Nanobody design against Photobacterium lysyl-tRNA synthetase

The target is lysyl-tRNA synthetase from Photobacterium, possibly a single domain of it: MKLSQLKHWLKSSEGQIPKCVLTSYAGQSDYLMEIEYKHQLAPLKNEQDEMLYFQSIEQVKSLLRPLGITSVVLRIIDPYDEFSPDGQLSTCREDMIISL

The starting nanobody, numbered sequentially like the target, is: QVQLAESGGGLVQAGGSLRLSCAASGRTFSLEAMGWFRQAPGKERDFVAGIIIAWGNTYYADSVKGRFTITRDNYKNTLYLQMDSLKPEDTAVYYCKGTLPTADSPRSPDVWGQGTLVTVSS

Backbone model:
């Protein structure tokens, strides 16, 4: 989902603010923003269709507060949990709600 | 939703090479990680190689490091496994897996392909 599409969606006065997930993998220094779309997560992208990466939660706040978004889910993932053969999480992969 | 289909398996002599393909179709924008797993006769399904789509990070089981290479073609939504220097112990059914987390759950049901058989003769 492009940032311009998100902004347009929020201006349409639907009263529905999409769920936003801020994801990082252990060992990474940056965050990826994902937006709930049709019950699935879609990454936030620029107008060149390139992934938007954030270096801090403060950068995320600076983007989302003006759009009326007041919370995000913070999700930190161990890459080895992604590659479990049975799909079961063997470690704690828990979501945190962050107020913006 | 998302479907995965593997191809490229077959019979090869030890020291040979194969390239496996996994074609993804459906709502592929929701895939966050993809990987290859294998199951030898009488054994549990084991991790082979994986990729985190957004960052491009790749991960390998110790038994295949330096011999296998995972890549992804974003335009075709296709995951590849280049297998070089094949050994008889690499004989297995190879499966493609995709992960589809949601806003409410850090892990949703995984998507699996049907599998493709690789046989490495000595």

Every structure and binding outcome here is computed, and nothing has been measured.

Round 1 makes the binder replacements A33V, I51L, Y59H and R107Y. A33 and I51 graze target F83, Y59 rests on target P79 and F83, and R107 touches target L89 and hydrogen-bonds to the D81 backbone. The set is a predicted loss for binding, so the starting nanobody remains the working design. V33 packs more closely, but Y107 trades the arginine's contacts for target T91, which may contribute to the loss.

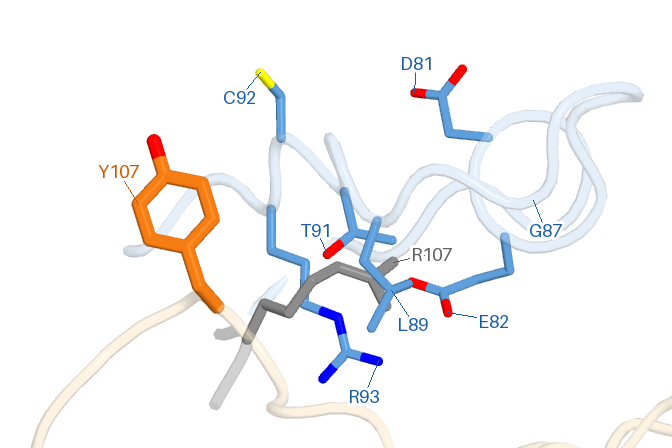
R107Y near target D81, L89 and T91, with the old side chain gray, the new one orange and the target blue. Dashes in these pictures mark polar contacts in a single prediction; a bond that most other predictions lack is treated as absent in the text.

Round 2 combines S30Q, M34L, P101F and D110H. S30 touches target Q40, while the others only brush the target, P101 at L41 and R75. The modelled interface is plausibly far less stable. No reliable pose emerges to show which replacement is responsible.

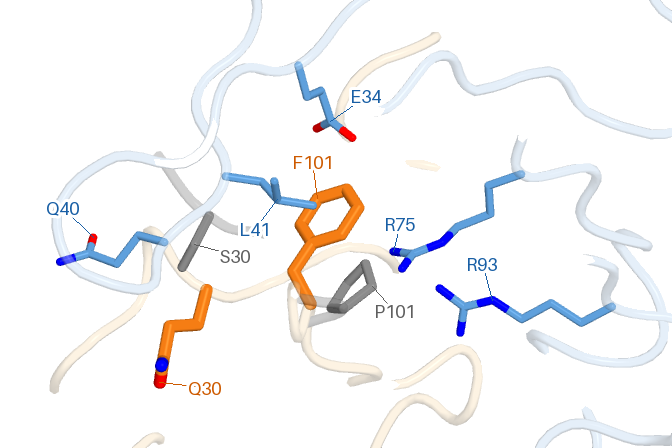
P101F and S30Q near target Q40, L41 and R75.

Round 3 tries S30R alone, at the CDR1 serine beside target Q40. Benchmarked against the working design, the variant ranks about equally for predicted binding and is not kept. R30 reaches target L32 and M51 and forms a salt bridge with E34, without evident net benefit.

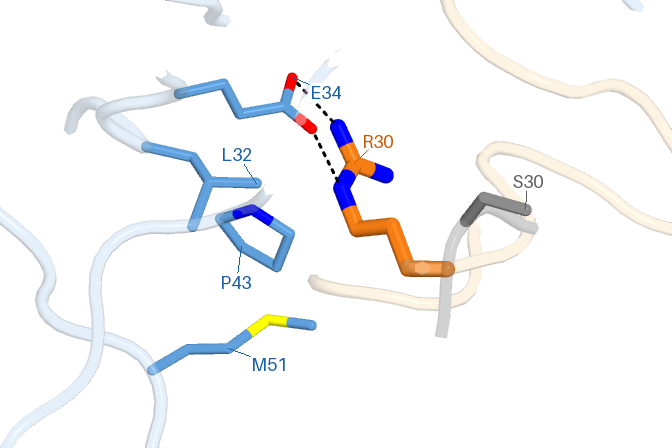
S30R near target L32, E34 and M51, with the old binder laid onto the new pose.

Round 4 makes S30I, K97H, R107D and D110L. K97 hydrogen-bonds to the target backbone at E82 and S84, and R107 at D81; S30 meets target Q40, and D110 skims target D86 and G87. Compared with the working design, these produce much looser predicted binding. The pose is uncertain, but removing positive charges beside an acidic stretch is a possible cause.

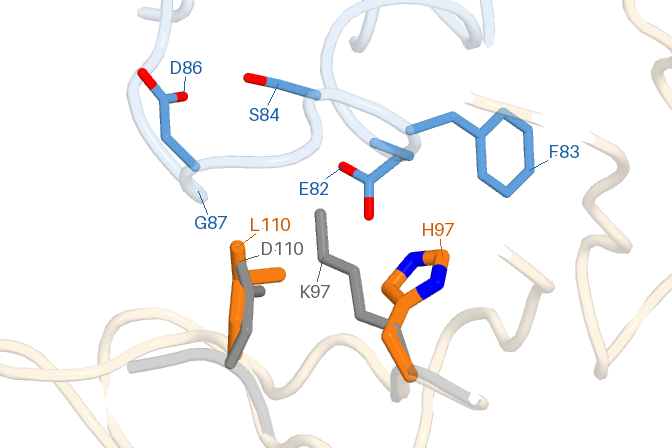
K97H and D110L overlaid on the earlier pose, near target E82, S84 and D86.

Round 5 concerns T99Y, at a CDR3 threonine that hydrogen-bonds to target E82. Predicted binding worsens sharply. The binder cannot be placed with confidence, perhaps because the ring does not fit where threonine sits.

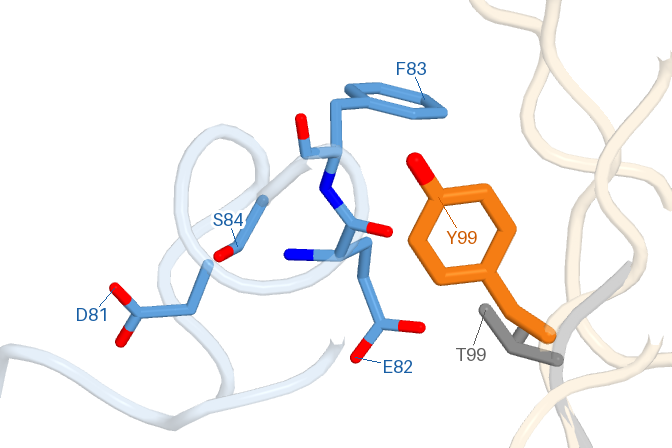
T99Y overlaid on the earlier pose, near target E82 and F83.

Round 6 brings R27S, I51V, Y59F and T99N. R27 lies against target K38 and Q40, I51 and Y59 border target F83, and T99 bonds to target E82. With these, the binder appears in the model to bind less tightly. F59 and N99 preserve their contacts, but S27 scarcely reaches target Q40 and binder K97 loses its bond to target S84. Either loss could matter.

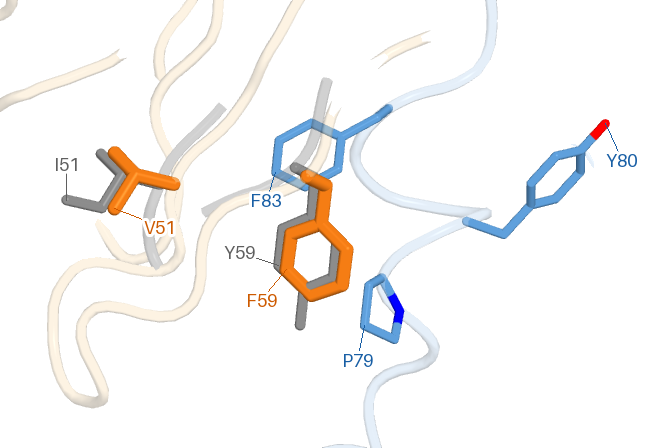
Y59F and I51V near target P79, Y80 and F83.

Round 7 puts G50E in CDR2, where the glycine just reaches target F83. It is a large predicted loss for binding, with no dependable pose. Glutamate probably brings too much bulk and charge next to a hydrophobic ring.

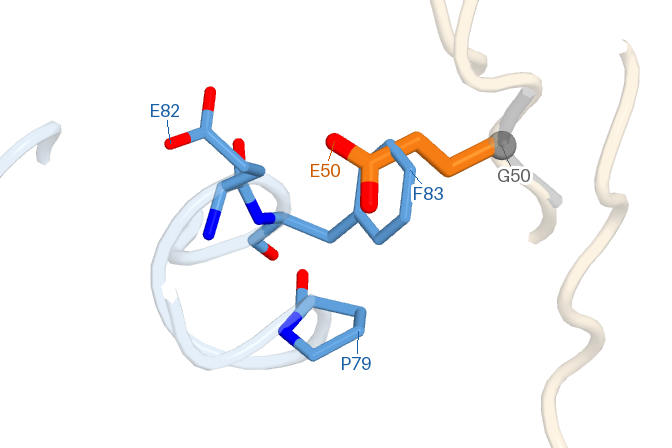
G50E overlaid on the earlier pose, near target E82 and F83.

Round 8 tests S30G, W55E, S105A and P106V. W55 fills a target patch including Y25, L32 and Y53 and hydrogen-bonds to D30 there. S30 meets target Q40, and S105 and P106 adjoin target R75. The computed interface is plausibly much less stable. The pose is unresolved, though swapping a ring for an acid beside target D30 is a reasonable suspect.

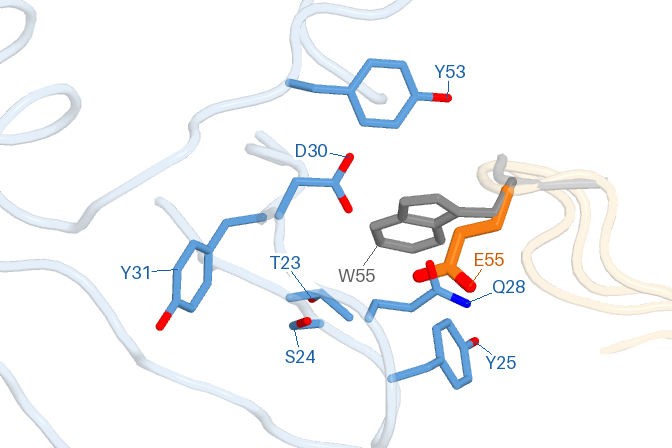
W55E overlaid on the earlier pose, near target Y25, D30 and Y53.

Round 9 joins S30R with I52L, K97N and T99R. S30 touches target Q40, I52 sits on target Y25 and F83, and K97 and T99 both bond to target E82. Against the working design, the variant ranks far lower for predicted binding and has no trustworthy pose. S30R alone is neutral, which points to the other replacements or the combination.

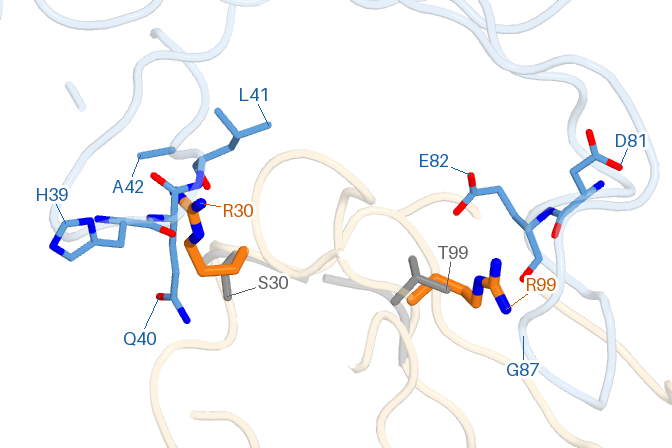
T99R and S30R overlaid on the earlier pose, near target Q40 and E82.

Round 10 makes T102P, where the CDR3 backbone hydrogen-bonds to target R75. It produces far looser predicted binding than the working design. No clear pose results; proline may bend the loop away from the shape that bond needs.

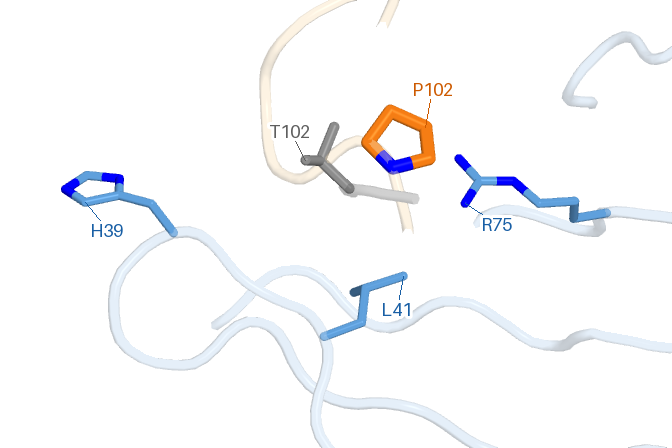
T102P overlaid on the earlier pose, near target H39, L41 and R75.

Round 11 turns to P106K, at a CDR3 proline resting on target R75. Modelled binding worsens. K106 finds no lasting contact, and CDR1 loses some packing too. A flexible, positive side chain probably suits the target arginine less well than a compact ring.

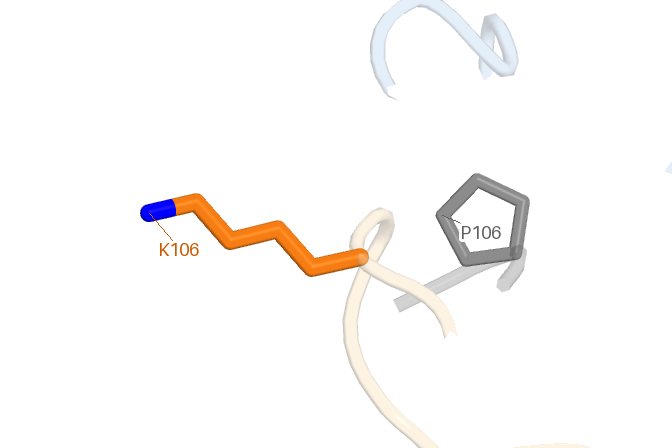
P106K, with the old binder laid onto the new pose and no target residue near enough to draw.

Round 12 introduces E32H in CDR1, where the glutamate lies close to target E34. With it, the binder appears to bind more tightly in the prediction, and this becomes the working design. H32 packs against target E34 and hydrogen-bonds to it, so the gain likely comes from turning a repulsion into a favorable contact.

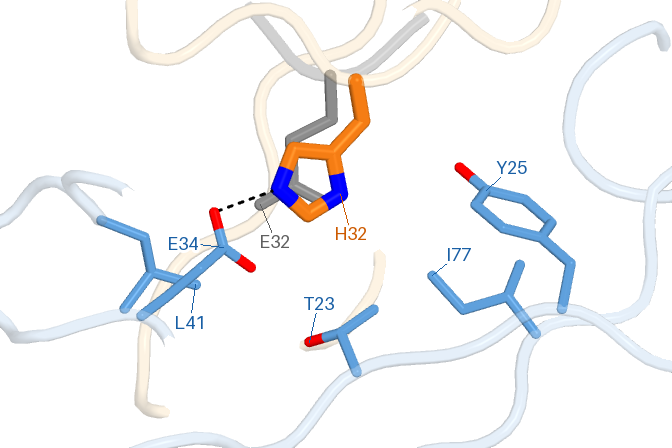
E32H near target Y25 and E34.

Round 13 applies F29D, M34L, I52T and P101Q. F29 covers target L41, A42 and P43, I52 meets target Y25 and F83, and M34 and P101 make only glancing contacts. The set is predicted to be roughly binding-neutral and is dropped. D29 and T52 each shed packing, while Q101 bonds to target R75 and touches I77, so losses and gains may cancel.

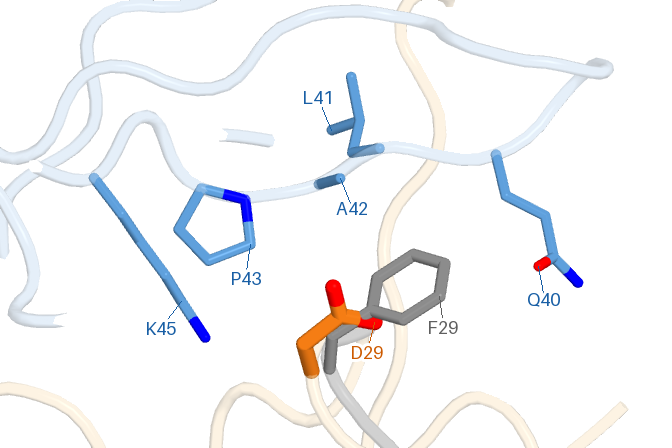
F29D near target L41, A42 and P43.

Round 14 makes H32N, W55N, Y59V and A103R. H32 bonds to target E34, W55 occupies the target Y25 patch, Y59 covers target P79 and F83, and A103 touches target K19, E36 and R75. The predicted interface is plausibly far less stable. Without a reliable pose, the loss of both aromatic side chains is only a candidate explanation.

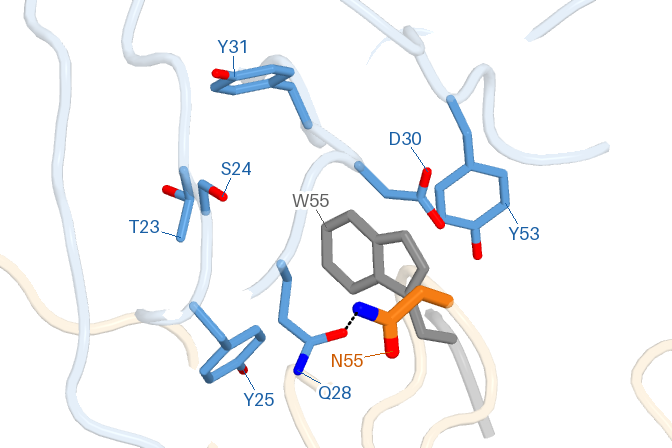
W55N near target Y25, D30 and Y53.

Round 15 tests W55Y, at the CDR2 tryptophan contacting target Y25, Q28, D30, Y31, L32 and Y53. The variant ranks about level with the working design for computed binding and is set aside. Y55 retains all of these but Y31 and still hydrogen-bonds to target D30, suggesting that a smaller aromatic donor suffices.

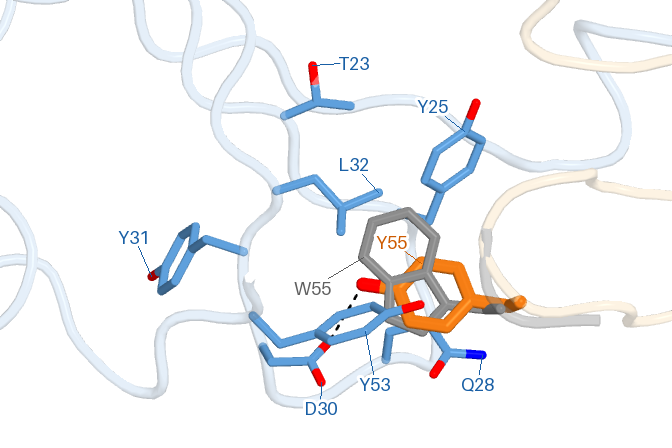
W55Y near target Y25, D30, L32 and Y53.

Round 16 tries A103V in CDR3. The alanine touches target K19 and E36, and its backbone bonds to target R75. The replacement produces roughly equivalent predicted binding, leaving the working design unchanged. V103 adds target H39, Q40 and L41, but binder F29 loses its contact with L41, possibly offsetting the gain.

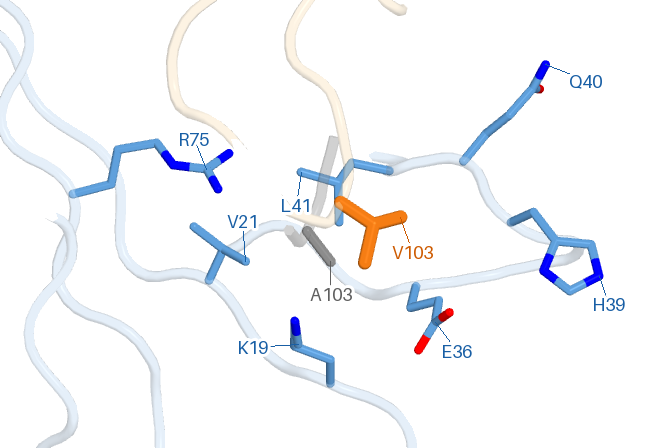
A103V near target K19, E36, H39 and L41.

Round 17 combines R27F, I52R, W55V and P106L. R27 bonds to target Q40, I52 and W55 share target Y25, and P106 lies on target R75 and C92. Predicted binding worsens greatly, and no convincing pose is found. Disturbing all three CDRs together may remove too much support.

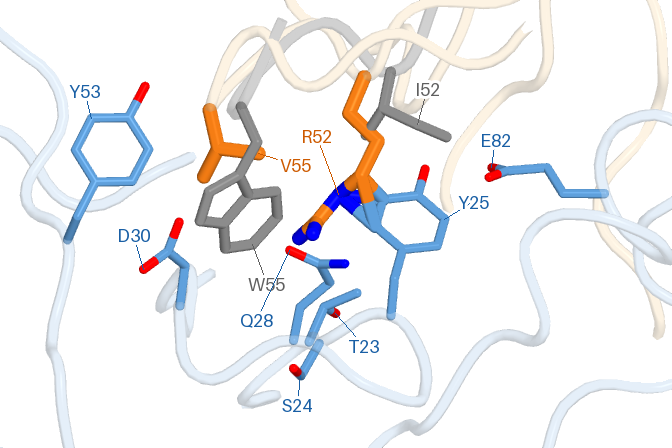
W55V and I52R near target Y25, D30 and E82.

Round 18 combines W55Y, A103V, S108D and P109I. W55 occupies the target Y25 patch and A103 touches target K19, E36 and R75, while S108 and P109 have no persistent contact. With these, the modelled binder appears to bind more tightly, and all four enter the working design. Y55 keeps the bond to target D30, V103 packs more widely and gains a backbone bond to target K19, D108 touches target E82 despite their like charges, and I109 stays off the target. W55Y and A103V are each neutral alone, so the gain may come from their pairing or from a CDR3 reshaped by the other two. The contacts do not settle which.

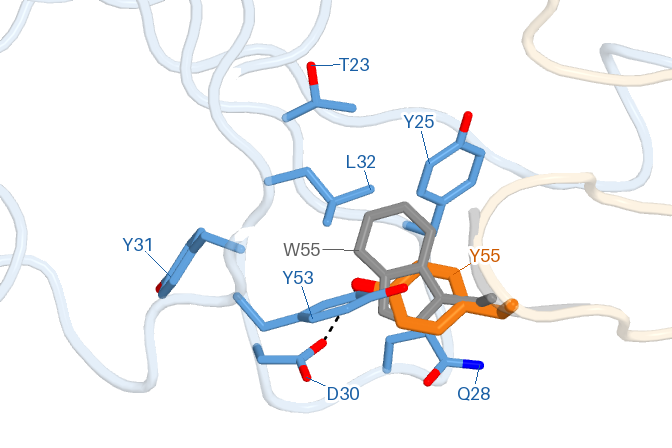
W55Y near target Y25, Q28, D30 and Y53.

Round 19 makes F29R, N57G, P106D and R107Y. F29 touches target A42, N57 grazes target Q28, P106 lies against target R75 and R93 through D95, and R107 meets target L89. The set is a predicted loss for binding and is not kept. R29 gains a salt bridge to target D49, but D106 and Y107 only brush target L89, and binder Y55 loses target D30. Those losses plausibly outweigh the new bridge.

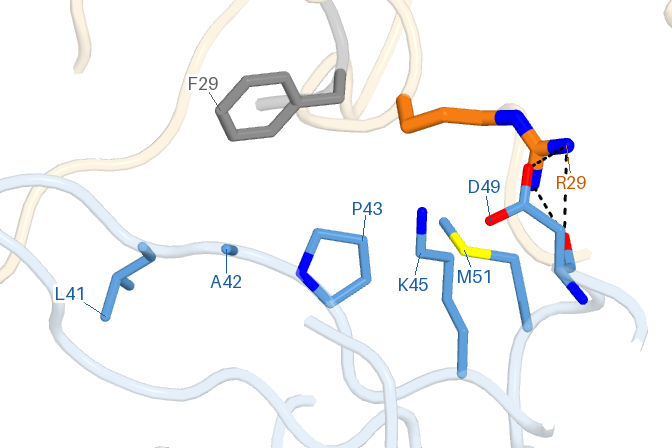
F29R near target A42, K45 and D49.

The best design comes from round 18 and carries E32H, W55Y, A103V, S108D and P109I. It ranks far above the start for predicted binding, with moderate confidence in its interface. Its sequence is: QVQLAESGGGLVQAGGSLRLSCAASGRTFSLHAMGWFRQAPGKERDFVAGIIIAYGNTYYADSVKGRFTITRDNYKNTLYLQMDSLKPEDTAVYYCKGTLPTVDSPRDIDVWGQGTLVTVSS

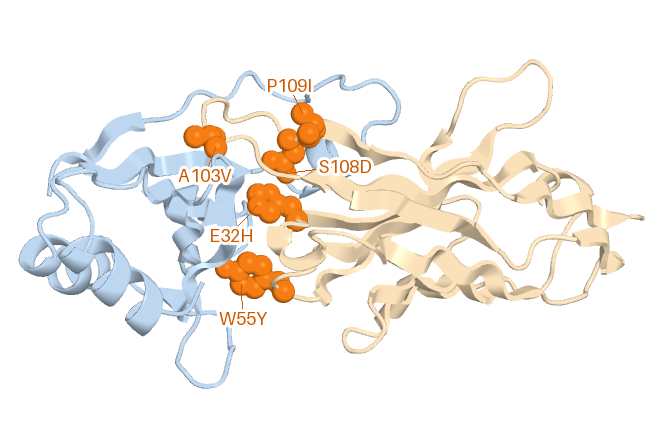
The final complex, with the target pale blue, the binder pale orange and side chains that differ from the start as orange spheres.

The predictions favor a binder that surrounds target F83 with hydrophobic side chains, here F37, F47, I52 and Y59, and hydrogen-bonds to target E82 and S84 through K97, helped at E82 by T99. They favor histidine over an acid at binder position 32, facing target E34, and an aromatic hydrogen-bond donor, tryptophan or tyrosine, at 55. In CDR3 they favor a backbone that bonds to target R75, a small hydrophobic residue at 103, D104 paired with target K19, and proline at 106. Binder D108 and I109 are supported only in combination with Y55 and V103.

The clearest things to avoid in the binder, each predicted to weaken binding alone, are glutamate at 50, tyrosine at 99, proline at 102 and lysine at 106. Every variant lacking R107 or an aromatic residue at 55 also fares worse in the predictions, though always alongside other replacements.